# Nanobody substitutions at the surface of a bacterial lipoprotein

The surface considered here, on a bacterial lipoprotein, is made of β-strands and their neighboring loops, with a few helical residues alongside. It mixes aromatic side chains and prolines with charged and polar groups.

Target sequence: MAGSQVGCGQPHGERKARAMTAPDTILVSRDPYAPIVTEHDGRLMYRIYIESGHASFYRDFPVDPDAVRVLRDDAERFYFLFAALHHPYQLSATNLSDAERERTFRTILFAGRDEVEAFMTELDRASNGAVANLLRIFTQADYRQLRAGRWFDMGAGTPAA

Starting nanobody (VHH): QVQLQESGGGLVQPGGSLRLSCAASGSLDDSDSVGWYRQVPGKERELVATIFLGDKTAFADSARGRFTISRGNAKNTVYLQMNNLKPEDTAVYYCWSFNPRTRRPATWGQGTQVTVSS

A model of the two together, with the target as the first chain:
Amino acid sequence: MAGSQVGCGQPHGERKARAMTAPDTILVSRDPYAPIVTEHDGRLMYRIYIESGHASFYRDFPVDPDAVRVLRDDAERFYFLFAALHHPYQLSATNLSDAERERTFRTILFAGRDEVEAFMTELDRASNGAVANLLRIFTQADYRQLRAGRWFDMGAGTPAA
Amino acid sequence: QVQLQESGGGLVQPGGSLRLSCAASGSLDDSDSVGWYRQVPGKERELVATIFLGDKTAFADSARGRFTISRGNAKNTVYLQMNNLKPEDTAVYYCWSFNPRTRRPATWGQGTQVTVSS
């Protein structure tokens, strides 16, 4: 990835703003490595960091204002979505189709708790536990309960220490 | 693993400026994402500013327009320039880095205290 070397060596006072690219506004953030939600010129993005065997990178997913509200207000659904997206996007060959991605966002952010738990359980089984494992790493979730199909109120809304 | 050290904090009057430095024990390149967080005792850490690949930046709404983030000439330093400081900017400021090509997060350092008071 080619780098742009703007602003080196001149930190005192107001440096020239990045006039060609306005900075993003952070709308939602939590601990490091957790996703963030940003806004730029009316565009809202859910940004996640993905660790792959060959590289680590980030990926932006467009979201609408209703999704942002849920991501801000419901830490469990915030982390469920991160865990659900992390595994399939580790390799381009396993990326979700547009329909699969849309269903994933819609279900995790807006469906009732029973439906979300069934959906998360299906994803976790299909990935041989990768979804639950991501939540174990990033949150205080009770891993055994996640593997047993219980996702809400199991600590997934509280960041790991 | 990269070690990060924050410096440049201090006591400053409202409306004043400070420049914080984040120095890495190893090289930071353009692929490193660096964030500045702040924490008031008893409250959650808040992401204040971040610089990503391609020098794309993002700021908390409370910092937007007053803070800038930049990479230093040396490839191991990132700066947070804070202007027009307000009492609510009082906090311990920490830097954090993430390289999308590695799996190793930096650890939190001790931070640098910024106090904005008359």

Numbering is sequential along each chain and follows no antibody scheme. All structures and binding outcomes are computed, and none has been checked by experiment. Substitutions are always in the binder and are made on the working design, the best one so far. The starting nanobody has no reliably predicted position on the target.

## CDR2 and CDR3 side chains

The first design carries K56->Y in CDR2, and all told it is predicted to bind more weakly than the start. An aromatic ring replaces a flexible, positively charged side chain. Neither version docks convincingly, so contacts cannot explain the decline, and K56 stays.

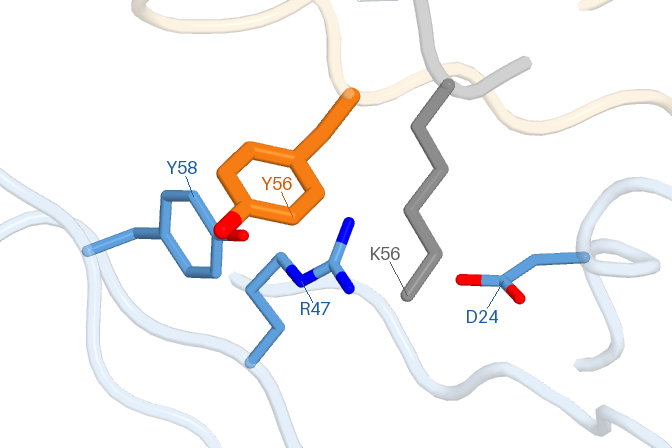
K56->Y with target D24, R47 and Y58; in close-ups the old side chain is gray, the new one orange and target residues blue. Each close-up shows one of several predicted models, with close polar atoms joined by dashes; the discussion ignores those that don't recur across predictions.

The next design combines G54->R in CDR2 with R103->F in CDR3, and the computed effect on binding is unfavorable. One loop gains a positive charge at the expense of a flexible glycine, while the other trades a charge for a ring. Placement on the target remains uncertain, and both substitutions are dropped.

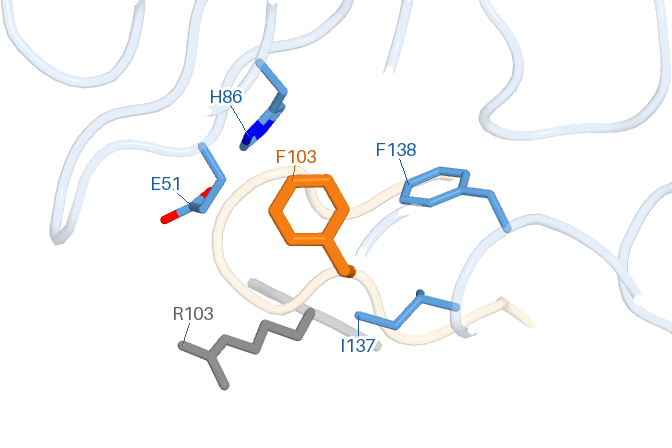
R103->F with target E51, H86, I137 and F138, the earlier binder superposed on the new pose.

With D55->V/F59->Q, both in CDR2, the nanobody is expected to bind more loosely. An acidic position becomes hydrophobic and an aromatic one becomes polar, but again there is no dependable pose to interpret. The starting sequence remains the working design.

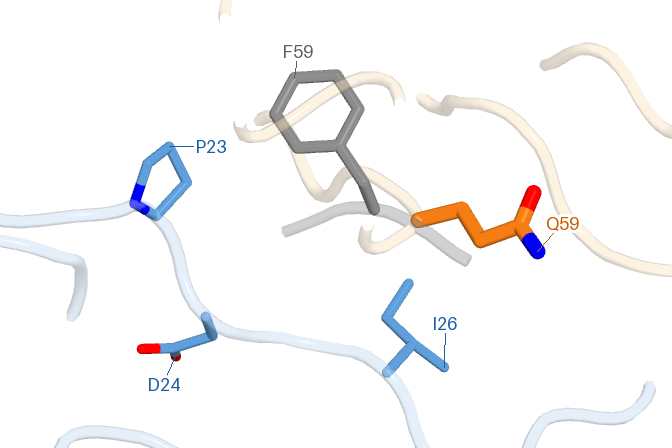
F59->Q with target P23, D24 and I26.

## CDR1, CDR3 and the target tyrosines

The model suggests that S33->T/F98->L, in CDR1 and CDR3 respectively, leaves affinity higher than before. A defined pose emerges, in which binder L98 rests against target Y33 and Y49, whose rings offer a suitable surface for an aliphatic side chain. Binder T33 makes no consistent contact, although an indirect contribution cannot be excluded. Both substitutions enter the working design.

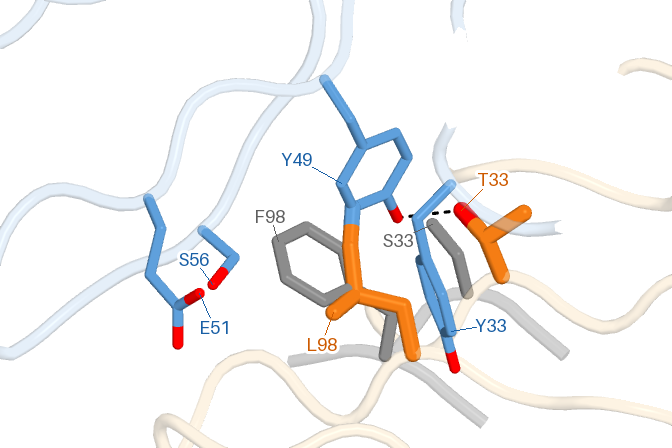
S33->T/F98->L with target Y33, Y49, E51 and S56.

For L98->F/P100->N in CDR3, the predicted verdict is strongly destabilizing for binding. The working design sets L98 against target Y33 and Y49 and P100 against target S56, whereas the variant can no longer be placed reliably. The restored phenylalanine may fit poorly, or the loop may need proline's rigidity; this design cannot separate the two. L98 and P100 are retained.

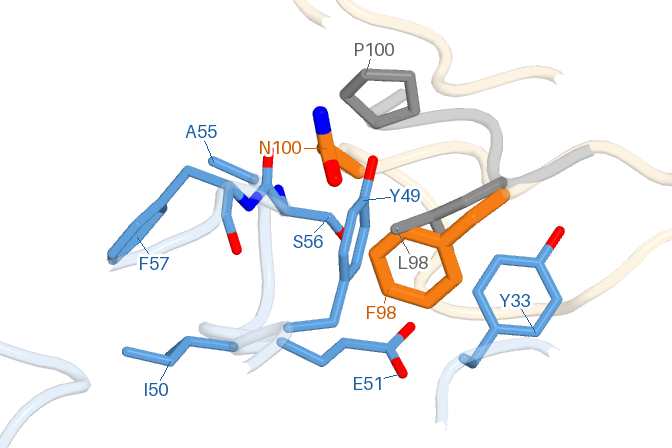
L98->F/P100->N superposed on the earlier pose, with target residues including Y33, Y49, E51 and S56.

Overall, the T33->P variant in CDR1 is predicted to bind more strongly. Where threonine has no lasting contact, proline meets the ring of target Y49, a common pairing in proteins. The binder also repositions: its L98 moves from target Y33 to P32, its P100 reaches target Y49, and its R101 forms a salt bridge with target E51, while its P105 leaves target Y33. The gain belongs to this one substitution, plausibly through direct packing and a stiffer loop, and P33 is carried forward.

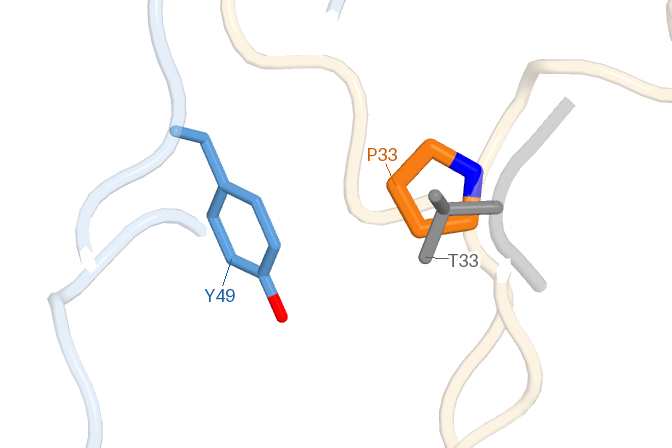
T33->P with target Y49.

R103->L in CDR3 has an unfavorable effect on modelled binding. The long arginine side chain lies against target Y33, while the shorter leucine finds no stable partner. The hydrogen bond from binder W96 to target Y33 and the salt bridge from binder R101 to target E51 also disappear, suggesting that the arginine helps seat the surrounding loop. R103 stays.

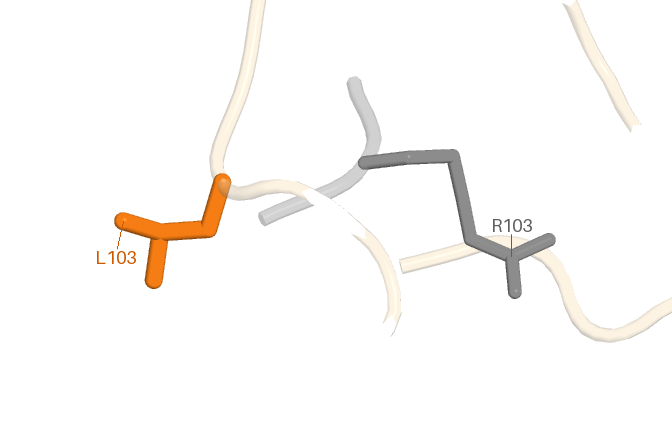
R103->L, with the earlier binder superposed on the new pose.

With N99->W, also in CDR3, the binder is predicted to hold the target more loosely. Asparagine hydrogen-bonds to target S56, whereas tryptophan only grazes target Y33. The pose changes, binder W96 loses both its packing and its hydrogen bond with target Y33, and the salt bridge to target E51 breaks. The indole is probably too bulky for a place that suits a small polar group, and N99 is kept.

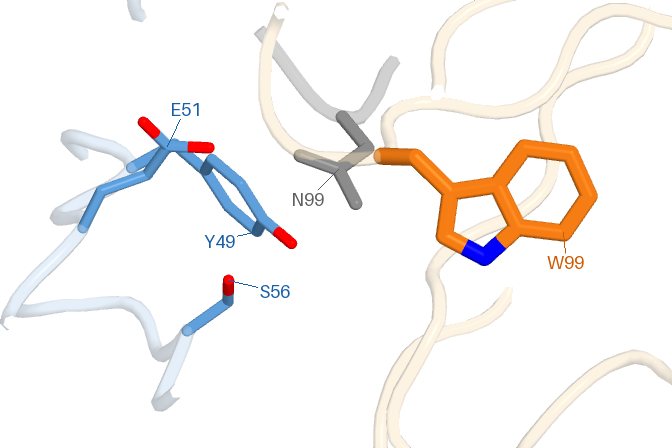
N99->W with target Y49, E51 and S56.

## The strand surface from target R47 to Y58

According to the model, D32->H in CDR1 together with F52->L in CDR2 leaves affinity about where it was. Neither residue at binder position 32 engages the target consistently. Despite a shift in pose, leucine covers target R47 and Y58 as phenylalanine does, which suggests that this contact needs hydrophobic bulk but not necessarily a ring. The working design is unchanged.

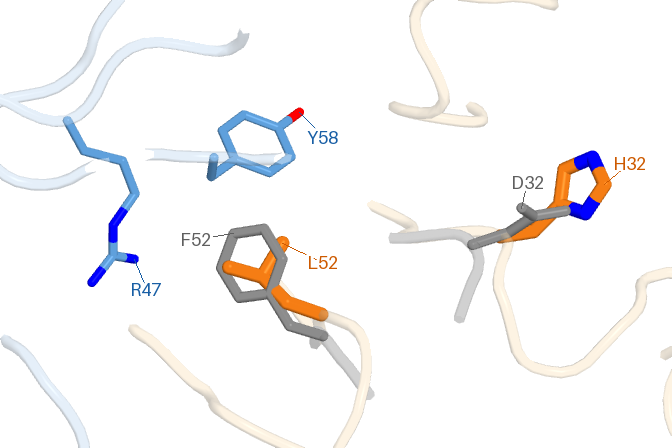
D32->H/F52->L with target R47 and Y58, the earlier binder superposed on the new pose.

L53->F/P100->T, spanning CDR2 and CDR3, is computed to be strongly destabilizing for binding. Binder F53 reaches target Y58, where leucine has no regular contact. Binder P100 lies against target Y33, Y49 and F138; threonine keeps only Y49 of these, adding packing and a hydrogen bond with target S56.

Elsewhere, binder Y37 gains a hydrogen bond to the backbone of target R30, and binder L98 and R103 meet target Y33 and E51, respectively. However, binder W96 releases target Y33 and binder R64 leaves target T25. The new contacts apparently fail to offset these losses. Both designs that replace P100 fare much worse, which points to the proline without isolating it. Neither substitution is kept.

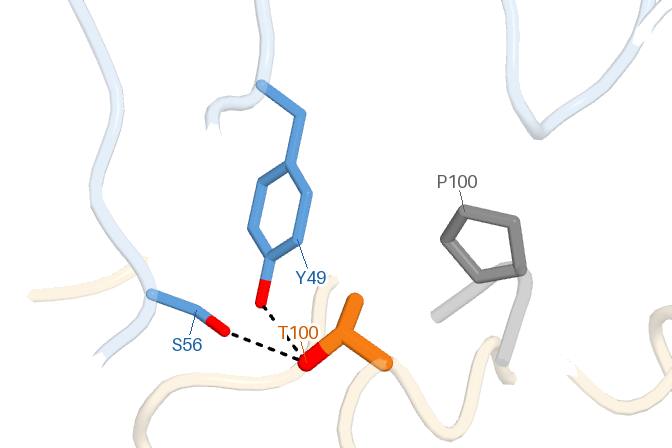
P100->T with target Y49 and S56, the earlier binder superposed on the new pose.

Taken together, S31->I in CDR1 and R101->Y in CDR3 give weaker predicted binding. Binder position 31 has no persistent contact in either form. Binder R101 lies against target E51 and pairs with its charge, which neutral tyrosine cannot do, and Y101 finds no other lasting partner. Binder R103 moves from target Y33 to E51, binder P100 leaves target Y49, and binder W96 loses its hydrogen bond to target Y33. Removing the charge may thus unsettle CDR3 more widely, and the pair is discarded.

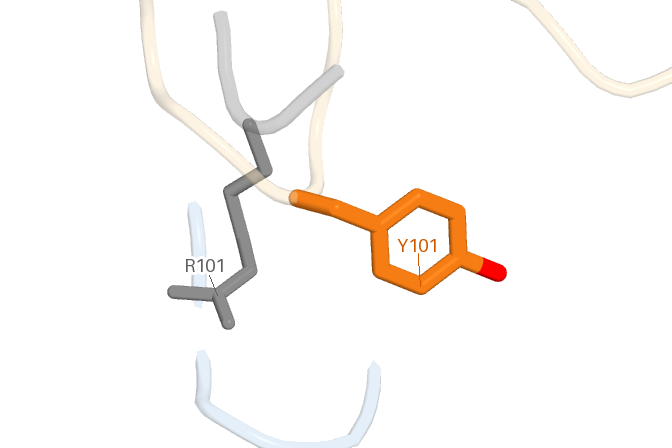
R101->Y, with the earlier binder superposed on the new pose.

## The target segment from P23 to Y33 and adjoining strands

With W96->M/L98->M in CDR3, the nanobody is expected to bind much like the working design. Binder M96 still touches target P32 but lacks tryptophan's packing and hydrogen bond with target Y33. Binder position 98 moves from target P32 to Y33, adding a hydrogen bond through its backbone. The pose shifts and the salt bridge to target E51 is lost. Gains and losses appear to balance, and the methionines are not adopted.

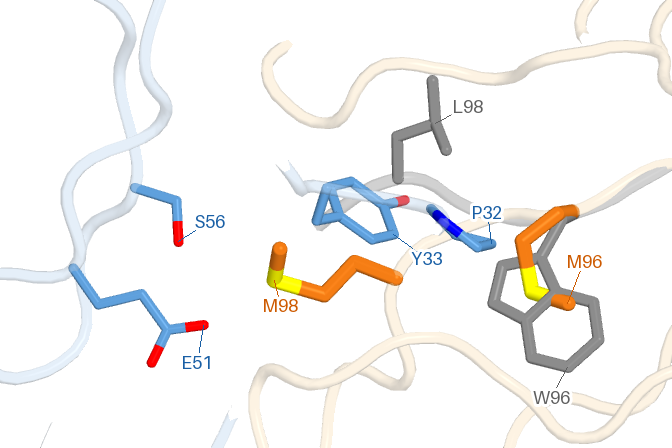
W96->M/L98->M with target P32, Y33, E51 and S56, the earlier binder superposed on the new pose.

The model indicates that F59->L in CDR2 with W96->I in CDR3 raises affinity. Binder L59 preserves the packing against target P23 and the backbone pairing with target D24 and I26, which requires no aromatic ring. Binder I96 only brushes target P32 and Y33, giving up tryptophan's closer packing and hydrogen bond.

Meanwhile, the backbone of binder S97 hydrogen-bonds to target Y33, binder R104 settles against the same tyrosine, and binder N73 meets target G13. Smaller side chains may let neighboring residues approach, though the benefit cannot be assigned to either substitution. Both join the working design.

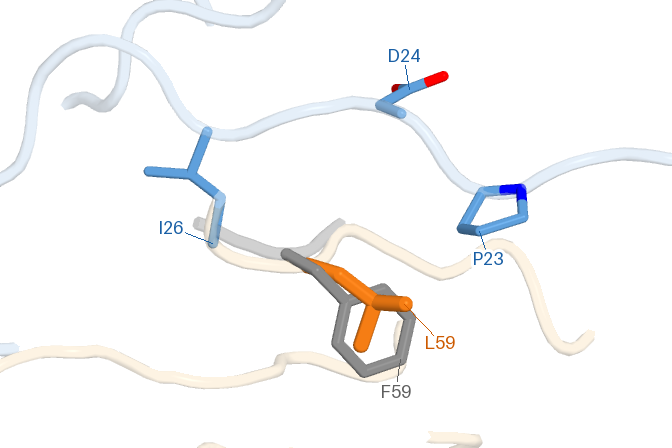
F59->L with target P23, D24 and I26.

For F52->I/L98->Y, in CDR2 and CDR3, the computed verdict is stabilizing for binding. Isoleucine retains phenylalanine's contacts with target R47, Y49 and Y58. Binder Y98 exchanges leucine's contact with target P32 for packing against target Y33 and a backbone hydrogen bond to it. Binder R104 leaves target Y33 and F138, and binder R101 loses a hydrogen bond to the backbone of target G53. Because M98 makes similar contacts in a neutral design, these alone do not explain the gain. Both substitutions are carried forward.

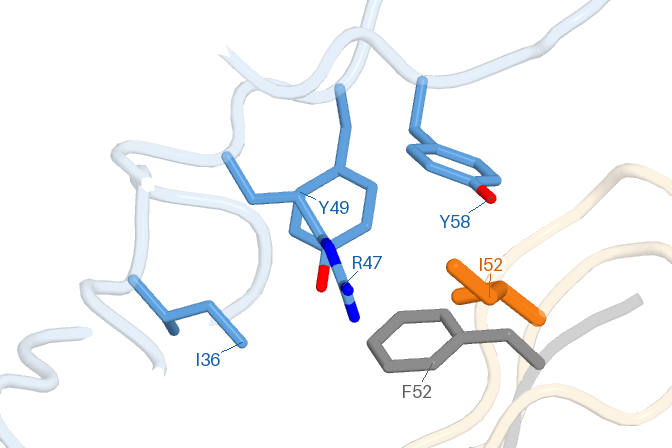
F52->I with target I36, R47, Y49 and Y58.

On balance, the K56->R/T57->E variant in CDR2 is predicted to bind more weakly. Binder K56 rests against target R47 and Y58 despite sharing the charge of R47. Arginine forms salt bridges with target D24 and D60, but gives up that packing and stays near the like charge. Binder E57 keeps the backbone pairing with target D24 and adds contact with target P23.

As the pose shifts, binder I52 loses target R47 and binder D32 gains a hydrogen bond to target Y49. Lost packing, or a new acid near target D24, may outweigh the salt bridges. K56 and T57 remain.

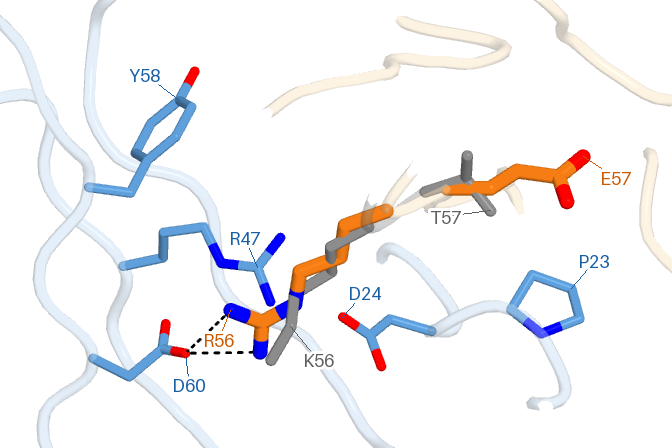
K56->R/T57->E with target P23, D24, R47, Y58 and D60.

## The interface as a whole

The best design carries S33->P/F52->I/F59->L/W96->I/F98->Y relative to the start. Its predicted binding is far better, and its interface is modelled with confidence.

Final sequence: QVQLQESGGGLVQPGGSLRLSCAASGSLDDSDPVGWYRQVPGKERELVATIILGDKTALADSARGRFTISRGNAKNTVYLQMNNLKPEDTAVYYCISYNPRTRRPATWGQGTQVTVSS

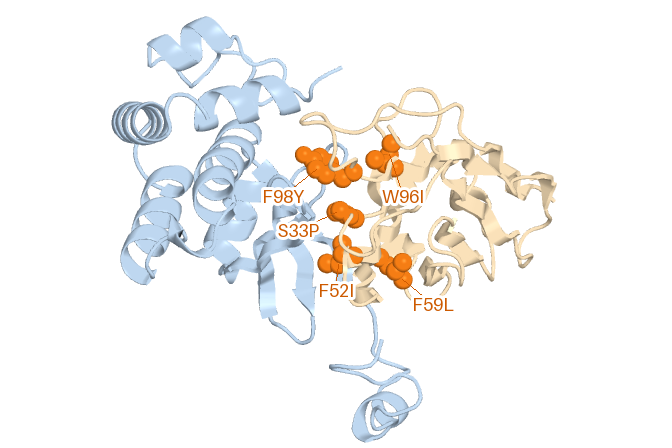
The final complex, with the target pale blue, the binder pale orange and side chains that differ from the start as orange spheres.

The predictions favor a binder that surrounds target P32, Y33 and Y49 with nonpolar packing and offers backbone hydrogen bonds to target Y33. Binder P33, I96, S97 and Y98 supply those bonds, while framework Y37 and W108 cover target P32. Proline at binder position 33 has the clearest individual support; isoleucine at 96 and tyrosine at 98 are favored only as members of pairs.

In CDR2, the predictions favor backbone pairing of T57 with target D24 and of L59 with target D24 and I26, flanked by framework L47 and R64. They also favor a hydrophobic residue at binder position 52 against target R47, Y49 and Y58. Aliphatic side chains suffice at both 52 and 59.

The predictions disfavor tryptophan at binder position 99 and leucine at 103, and no design replacing K56 improves. Paired substitutions also argue for keeping binder R101 and especially P100, although neither is among the final contacts. Added salt bridges or hydrogen bonds are not expected to help reliably when they cost packing against the target's tyrosines.